Substitutions at the interface between a nanobody and a bacterial rhodanese domain-containing protein

The surface that the nanobody covers on its target, a bacterial rhodanese domain-containing protein, comprises a short strand, two helical stretches and adjoining loops.

Target sequence: MGVMDYFKTVPTMSAEDVRRLIAEKHPDEYNLVDVRQPTEYAREHIPGANLIPMAELKDRLHEIDPEKPTIVY

Starting nanobody sequence: QVQLQESGGGLVQAGDSLRLSCTTSGSTSSINQVGWFRQAPGEEREFGASITRGGITLYADSVKGRFTISRDNAKNTVYLQMNSLKAEDTAVYYCAASRFIGAASDELYDYWGQGTQVTVSS

Predicted complex (target, then binder):
């Protein structure tokens, strides 16, 4: 039984998981990137997250600090 | 510069358990997440599970509750414990590494192993 590639979804880390991951870090220790669609970001996002949709991320790596771990959700 | 080697695949019967191992080596300082993907014949590669350097895990719904990902930092090894295996779990299982934390899309993984075959007979 094949998967319908046309509508395949990619799971993302939940806001709870993100908060747990960053709970003991200062904001300047990481890049926080929201890779969802602009409408999802505009509706609600984690404070401090920059929007870079998944399809654009590799072309927009220059917008993030390469010396910090990058968290995507 | 980063090498990933899977081991532990094989032929088992439905209901059996199997543990896969993924050992990382090389220039691993930029690796923040290791994941397991699988690909059945004629299908696209699908995400199974991932674990961050700090131990945060993410699971696809199809394996949640049956598979457990873990890591041994001292051995640079990530494990996938697969329980209650089904015929539909038959696939080549790939270990992959990413600089990104939280990634489940295969396009965000930069380094890949050769894959290990898991075959579950009914």
């Amino acid at each position: 039984m094949g998967v319908m590639d046309y509508f395949k979804t990619v799971p993302t880390m939940s806001a709870e998981d993100v908060r747990r991951l960053i709970a003991e870090k200062h904001p300047d220790e990481y890049n926080l990137v929201d890779v969802r669609q602009p409408t999802e970001y505009a509706r609600e996002h984690i404070p401090g997250a920059n929007l870079i949709p998944m399809a654009e991320l590799k072309d927009r790596l220059h917008e993030i600090d390469p010396e910090k771990p990058t968290i995507v959700y | 510069q980063v090498q990933l080697q899977e081991s532990g695949g094989g032929l088992v019967q439905a209901g059996d358990s199997l543990r896969l191992s993924c050992t990382t080596s090389g220039s691993t300082s930029s690796i923040n997440q290791v994941g397991w993907f699988r690909q059945a014949p004629g299908e696209e590669r699908e995400f199974g599970a991932s674990i961050t350097r700090g131990g945060i895990t993410l699971y696809a719904d199809s394996v949640k509750g049956r598979f457990t990902i873990s890591r041994d930092n001292a051995k640079n090894t990530v494990y996938l414990q697969m329980n209650s295996l089904k015929a539909e779990d038959t696939a080549v299982y790939y270990c992959a590494a990413s600089r990104f934390i939280g990634a489940a899309s295969d396009e965000l993984y930069d380094y890949w192993g050769q894959g290990t075959q898991v075959t579950v007979s009914s």

All structures and outcomes here are computed, and none has been confirmed by experiment. Residues are numbered sequentially along each chain, without an antibody numbering scheme. Each variant is made from, and compared with, the best design so far, called the parent.

Valine in place of Thr52 and aspartate in place of Gly54, both in CDR2, give a variant predicted to bind more tightly than the parent. Position 52 has no steady target contact before or after, while Asp54 comes just within reach of target Leu21 and Lys25. Binder Leu58 gains contact with target Met13, and binder Ile101 loses target Leu21. A carboxylate near the lysine may help, but the two effects cannot be separated. Both substitutions are carried forward.

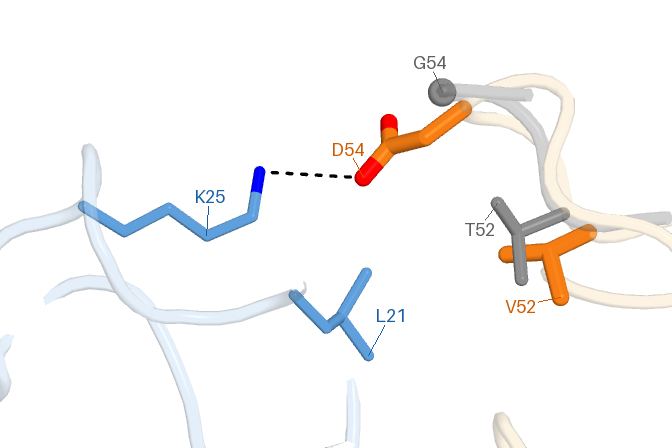
Aspartate in place of Gly54 and valine in place of Thr52, with old side chains gray, new ones orange, and target Leu21 and Lys25 blue. Here and below, any dashes link polar atoms that lie close in one sampled model; the discussion ignores those that don't recur across predictions.

The model suggests that asparagine in place of Phe100 and leucine in place of Ala103, in CDR3, leave affinity far lower. Phe100 lies against target Leu57, Leu61, Thr70 and Val72, a largely nonpolar patch. Asn100 keeps only Thr70, hydrogen bonding to its backbone. Leu103 packs against target Val72, which apparently cannot make up for the missing ring and the contacts lost elsewhere. The parent is retained.

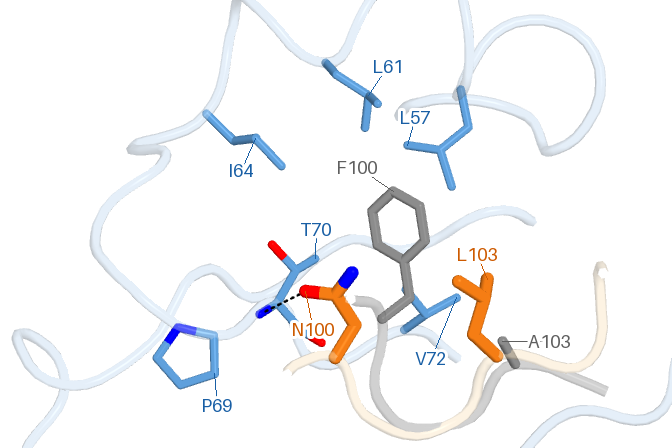
Asparagine in place of Phe100 and leucine in place of Ala103, with target Leu57, Leu61, Thr70 and Val72.

With leucine in place of both Ile56 and Tyr59 in CDR2, the nanobody is expected to bind much like the parent. Leu56 keeps the contact with target Leu21 and adds Met13 and Asp17, while position 59 loses a marginal contact with target Pro11. The added packing brings no evident net benefit, and neither substitution is kept.

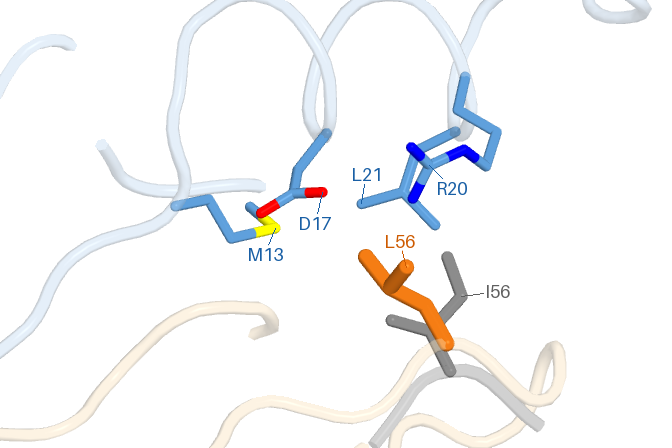
Leucine in place of Ile56, with target Met13, Asp17, Arg20 and Leu21.

For valine in place of Leu58 in CDR2 and leucine in place of Phe100, predicted binding deteriorates. The shorter Val58 only grazes target Met13. Leu100 holds target Thr70 and Val72 but no longer reaches Leu57 and Leu61 on the helix, suggesting that this patch needs size as well as hydrophobicity. Either substitution could contribute, and both are dropped.

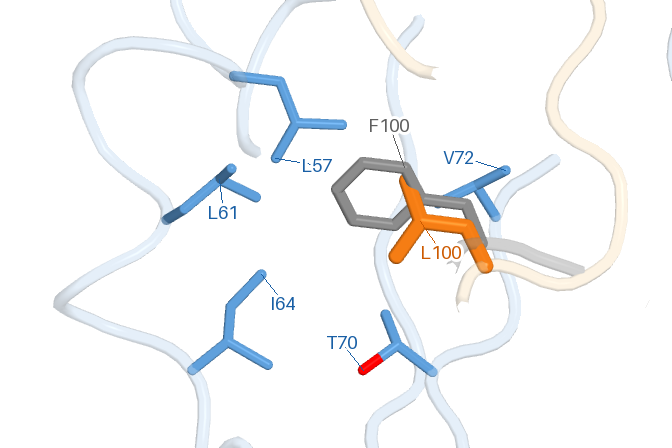
Leucine in place of Phe100, with target Leu57, Leu61, Thr70 and Val72.

Computed binding with glutamate in place of Asn32 in CDR1 and leucine in place of Arg99 in CDR3 is about the same. Both positions are peripheral: residue 32 skims target Pro69 in either form, and Leu99 gives up faint contacts with target Leu61 and Thr70. A salt bridge appears between binder Asp110 and target Lys58 without a net gain, and the parent stays.

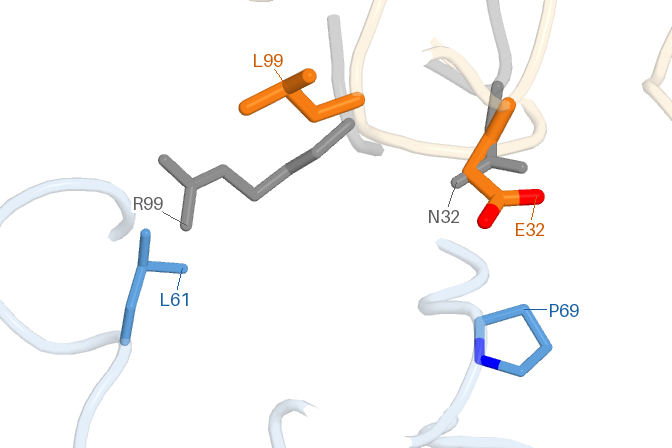
Glutamate in place of Asn32 and leucine in place of Arg99, with target Leu61 and Pro69.

For asparagine in place of Gly102 in CDR3, the model reports impaired binding. Glycine lightly touches target Met13 and Val72, whereas asparagine packs against both, hydrogen bonds to their backbones and also meets Thr12. These richer contacts do not explain the loss. Glycine remains in the parent.

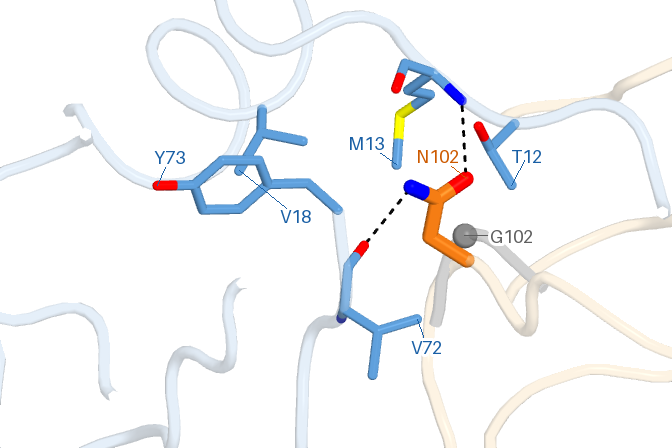
Asparagine in place of Gly102, with target Thr12, Met13 and Val72.

Lysine in place of Ser105 in CDR3 gives predicted binding practically indistinguishable from the parent's. Either side chain merely brushes target Val10 and Met54, so the added charge seems to find no partner. The substitution is not adopted.

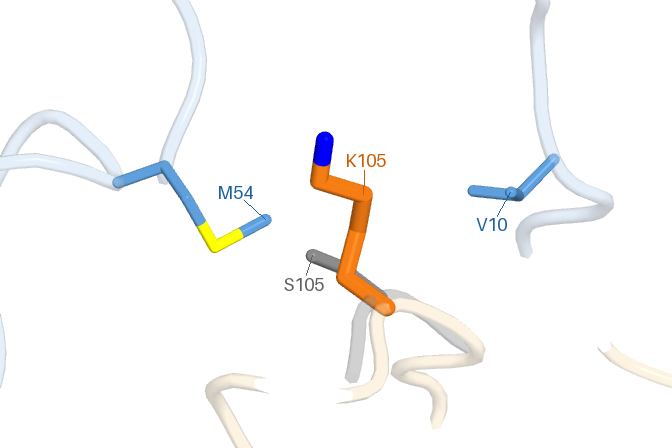
Lysine in place of Ser105, with target Val10 and Met54.

The model suggests that valine in place of Tyr59 leaves affinity about where it was. As with leucine here, only a glancing contact with target Pro11 disappears, which implies that the ring contributes little to the interface. The parent is unchanged.

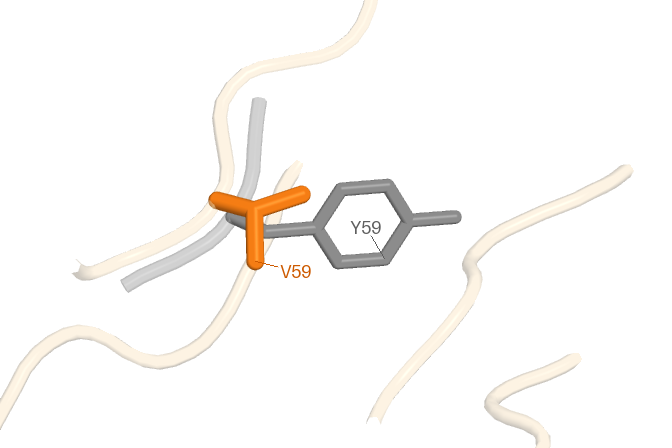
Valine in place of Tyr59, with no target residue near enough to be drawn.

With histidine in place of Gly102, the nanobody ends up a far weaker binder in the prediction. His102 rests against target Val72, and neighbouring Ala103 picks up target Thr12. The contacts offer no clear cause, although a rigid ring may be hard to accommodate beside the target strand. The variant is discarded.

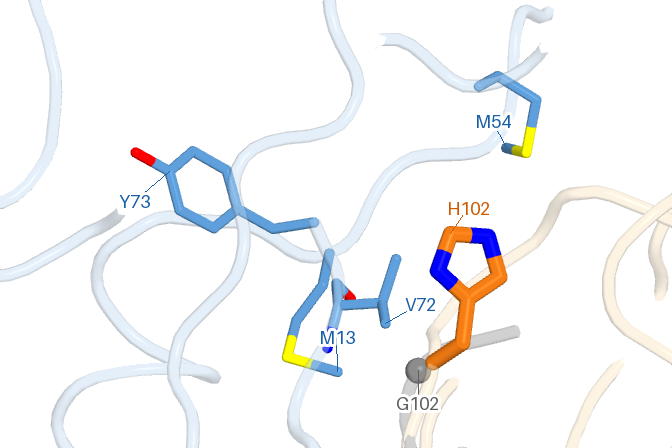
Histidine in place of Gly102, with target Met13, Met54, Val72 and Tyr73.

For arginine in place of Ala104 in CDR3, modelled binding improves. Alanine contacts only target Pro11, while arginine extends along Pro11, Thr12 and Met13 and forms a salt bridge with Asp17. Its length and positive charge plausibly suit this route to an acidic residue. The surroundings shift too: the backbone of binder Thr57 hydrogen bonds to target Arg20, binder Leu58 moves from target Met13 to Asp17, Ile101 regains target Leu21, and framework Phe47 leaves target Pro11. Arg104 joins the parent.

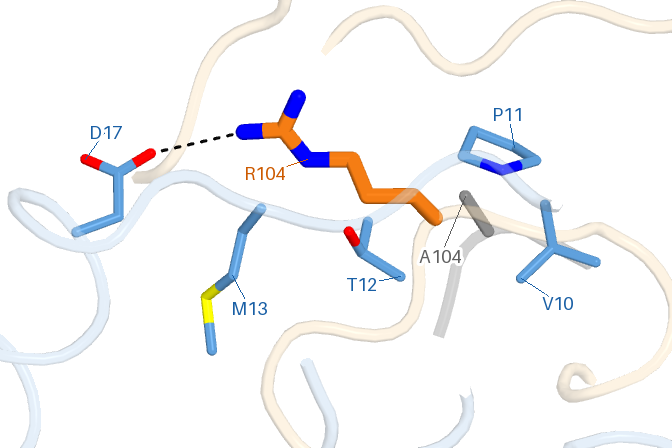
Arginine in place of Ala104, with target Pro11, Thr12, Met13 and Asp17.

Predicted binding with glutamate in place of Asp110 in CDR3 is essentially the same. In the current parent, Asp110 forms a salt bridge with target Lys58, whereas Glu110 makes no lasting contact. That bridge therefore appears to be worth little. Aspartate is kept.

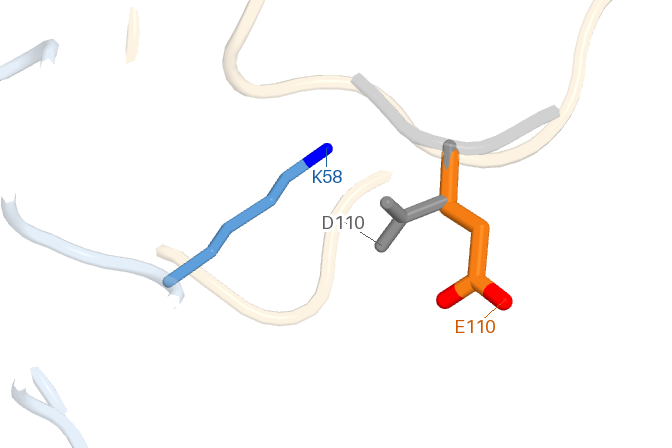
Glutamate in place of Asp110, with target Lys58.

For proline in place of Thr57 in CDR2 and valine in place of Phe100, the model reports severely impaired binding. Pro57 loses the backbone hydrogen bond to target Arg20. Val100 retains target Thr70 and Val72 but falls short of Leu57, Lys58 and Leu61, and binder Glu107 and Asp110 also release that lysine. Both substitutions are rejected. Every replacement of Phe100 so far accompanies a loss, though always alongside another change.

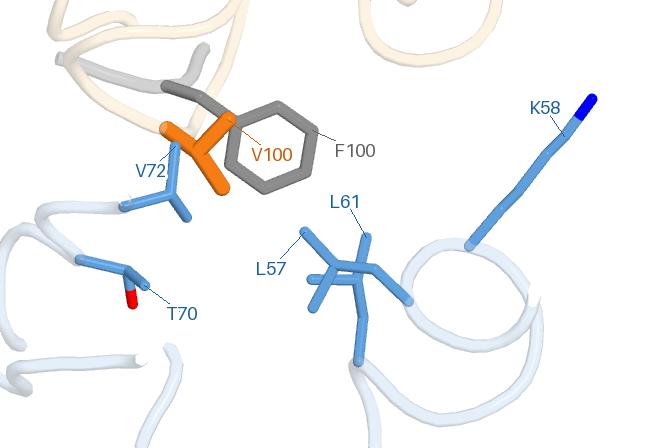
Valine in place of Phe100, with target Leu57, Lys58, Leu61, Thr70 and Val72.

Methionine in place of Ile56 and leucine in place of Ile101 give a variant predicted to bind more loosely. Met56 preserves packing against target Arg20 and Leu21. In CDR3, Leu101 keeps the backbone pairing with target Thr70 and Val72 and the contact with Ile71, but loses Leu21. The bridge from Arg104 to target Asp17 also breaks. Beta-branched isoleucine may better suit the strand-like pairing, although its effect is not isolated. The parent stands.

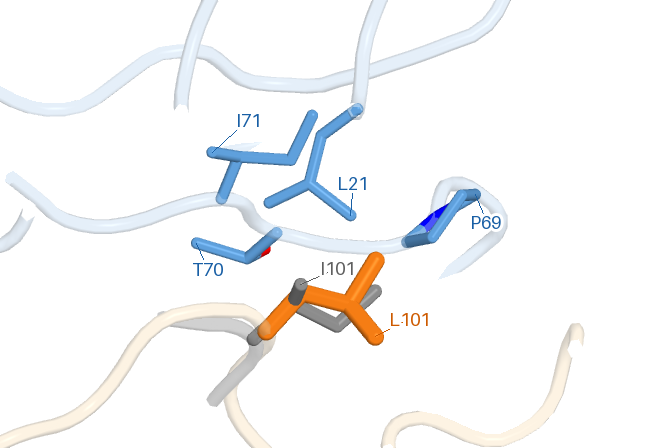
Leucine in place of Ile101, with target Leu21, Pro69, Thr70 and Ile71.

The model suggests that asparagine in place of Gly102, now in the parent carrying Arg104, leaves affinity higher. Where glycine makes only slight contacts, Asn102 packs against target Leu21 and hydrogen bonds to the backbone of Val72. Arg104 lifts off target Pro11, Thr12 and Met13 but keeps its salt bridge. The parent in which this substitution was unfavorable differs only at position 104, so the arginine probably lets asparagine settle in a more useful orientation. Asn102 is carried forward.

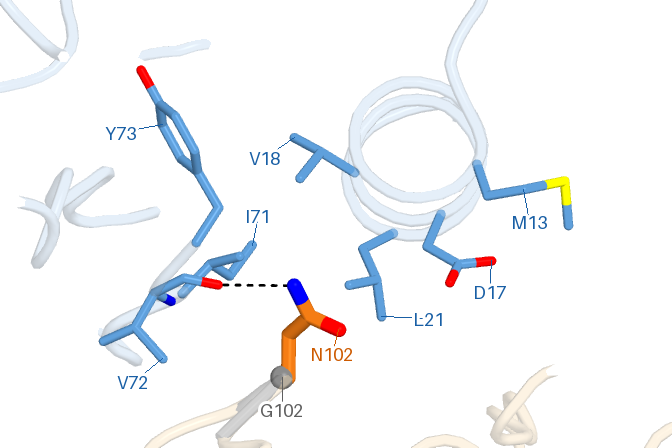
Asparagine in place of Gly102, with target Met13, Asp17, Leu21 and Val72.

With glutamine in place of binder Leu58, the nanobody is expected to bind more weakly. Leucine packs against target Asp17 and Leu21, and glutamine trades this for a hydrogen bond to Asp17. That bond must compete with water and probably does not repay the lost nonpolar contact. Leucine stays.

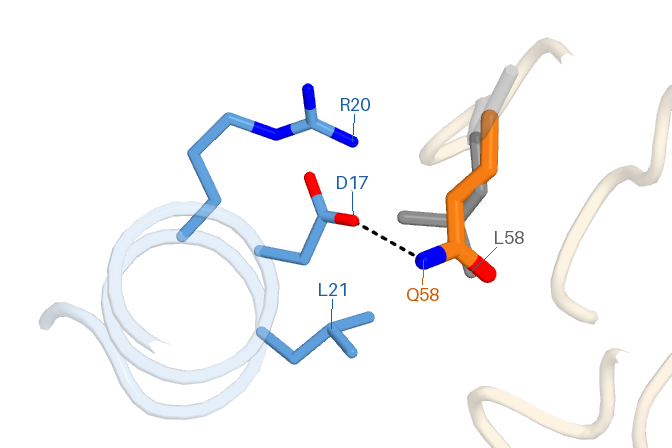
Glutamine in place of Leu58, with target Asp17, Arg20 and Leu21.

For serine in place of Ile56 and alanine in place of Arg104, computed binding deteriorates sharply. The small, polar serine loses target Arg20 and scarcely reaches Leu21. Ala104 gains a backbone hydrogen bond with target Pro11 and contacts with Thr12 and Met13, but cannot bridge to Asp17. Asn102 again bonds to target Met13, as in the earlier unfavorable variant with Ala104. The share of each substitution is unknown, and neither is kept.

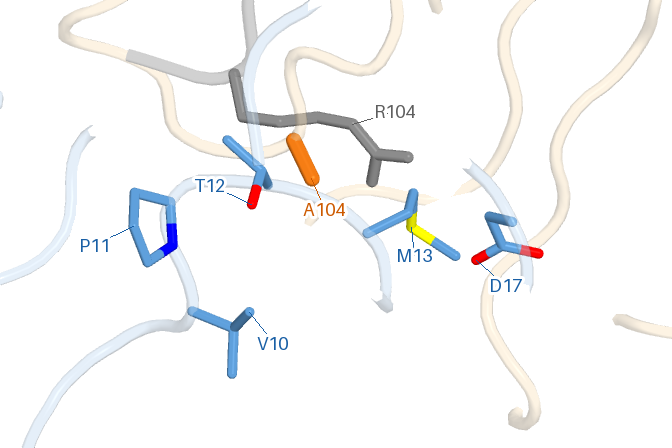
Alanine in place of Arg104, with target Pro11, Thr12, Met13 and Asp17.

Modelled binding with isoleucine in place of Val52 and valine in place of Ile56 is weaker. Ile52 firms up a marginal contact with target Leu21, while the shorter Val56 keeps Leu21 but loses Arg20. Reach at position 56 may matter more than bulk at 52. The parent is retained.

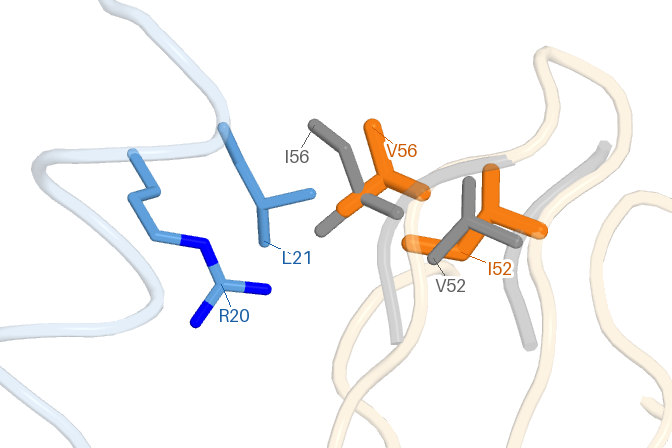
Valine in place of Ile56 and isoleucine in place of Val52, with target Arg20 and Leu21.

For phenylalanine in place of Asn102, the model reports greatly impaired binding. The ring contacts target Val18, Leu21 and Ile71 but cannot hydrogen bond to the Val72 backbone. Binder Ile56 also loses target Arg20, and Ser105 loses target Met54. Together with the histidine result, this suggests that a ring here disturbs the fit. The substitution is dropped.

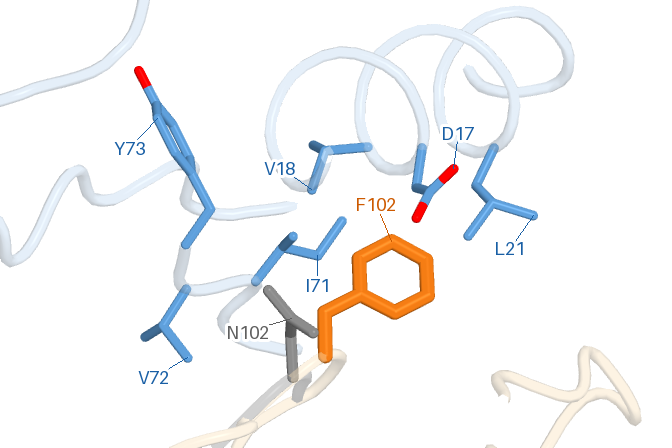
Phenylalanine in place of Asn102, with target Val18, Leu21, Ile71 and Val72.

The best design overall carries Val52, Asp54, Asn102 and Arg104. It is predicted to bind far better than the starting nanobody, and its interface is modelled with confidence.

Final sequence: QVQLQESGGGLVQAGDSLRLSCTTSGSTSSINQVGWFRQAPGEEREFGASIVRDGITLYADSVKGRFTISRDNAKNTVYLQMNSLKAEDTAVYYCAASRFINARSDELYDYWGQGTQVTVSS

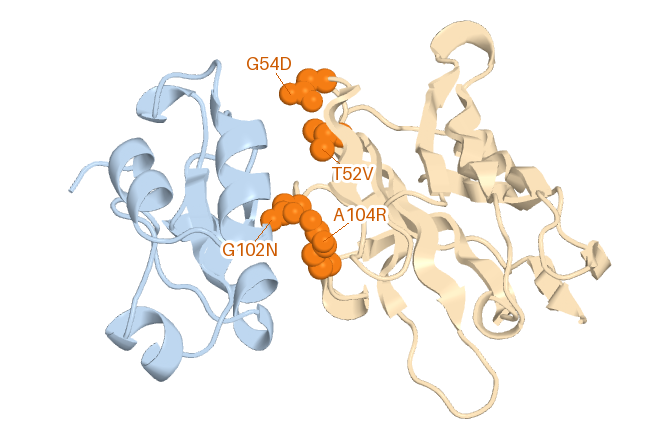
The final complex, with the target pale blue, the binder pale orange and side chains that differ from the start as orange spheres.

The predictions favor a binder whose CDR3 pairs with the target strand and reaches the helices around it. Ile101 supplies backbone hydrogen bonds to target Thr70 and Val72 while packing against Leu21 and Ile71, and a large aromatic side chain at 100 spans from that strand to target Leu57 and Leu61. Arginine at 104 pairs with target Asp17, and asparagine at 102 is favored only alongside it. In CDR2, the preference is for nonpolar side chains of about leucine's size at 56 and 58, covering target Asp17, Arg20 and Leu21, with the backbone of Thr57 bonded to that arginine. Binder Asp54 adds a salt bridge to target Lys25 in the final model, and binder Ser105, Glu107 and Leu108 cover target Met54.

The substitutions tried at binder positions 32, 59, 99, 105 and 110 make little predicted difference. The predictions disfavor rings at 102 and glutamine at 58 and, on the less direct evidence of paired substitutions, smaller side chains at 56 or 100, proline at 57 and leucine at 101.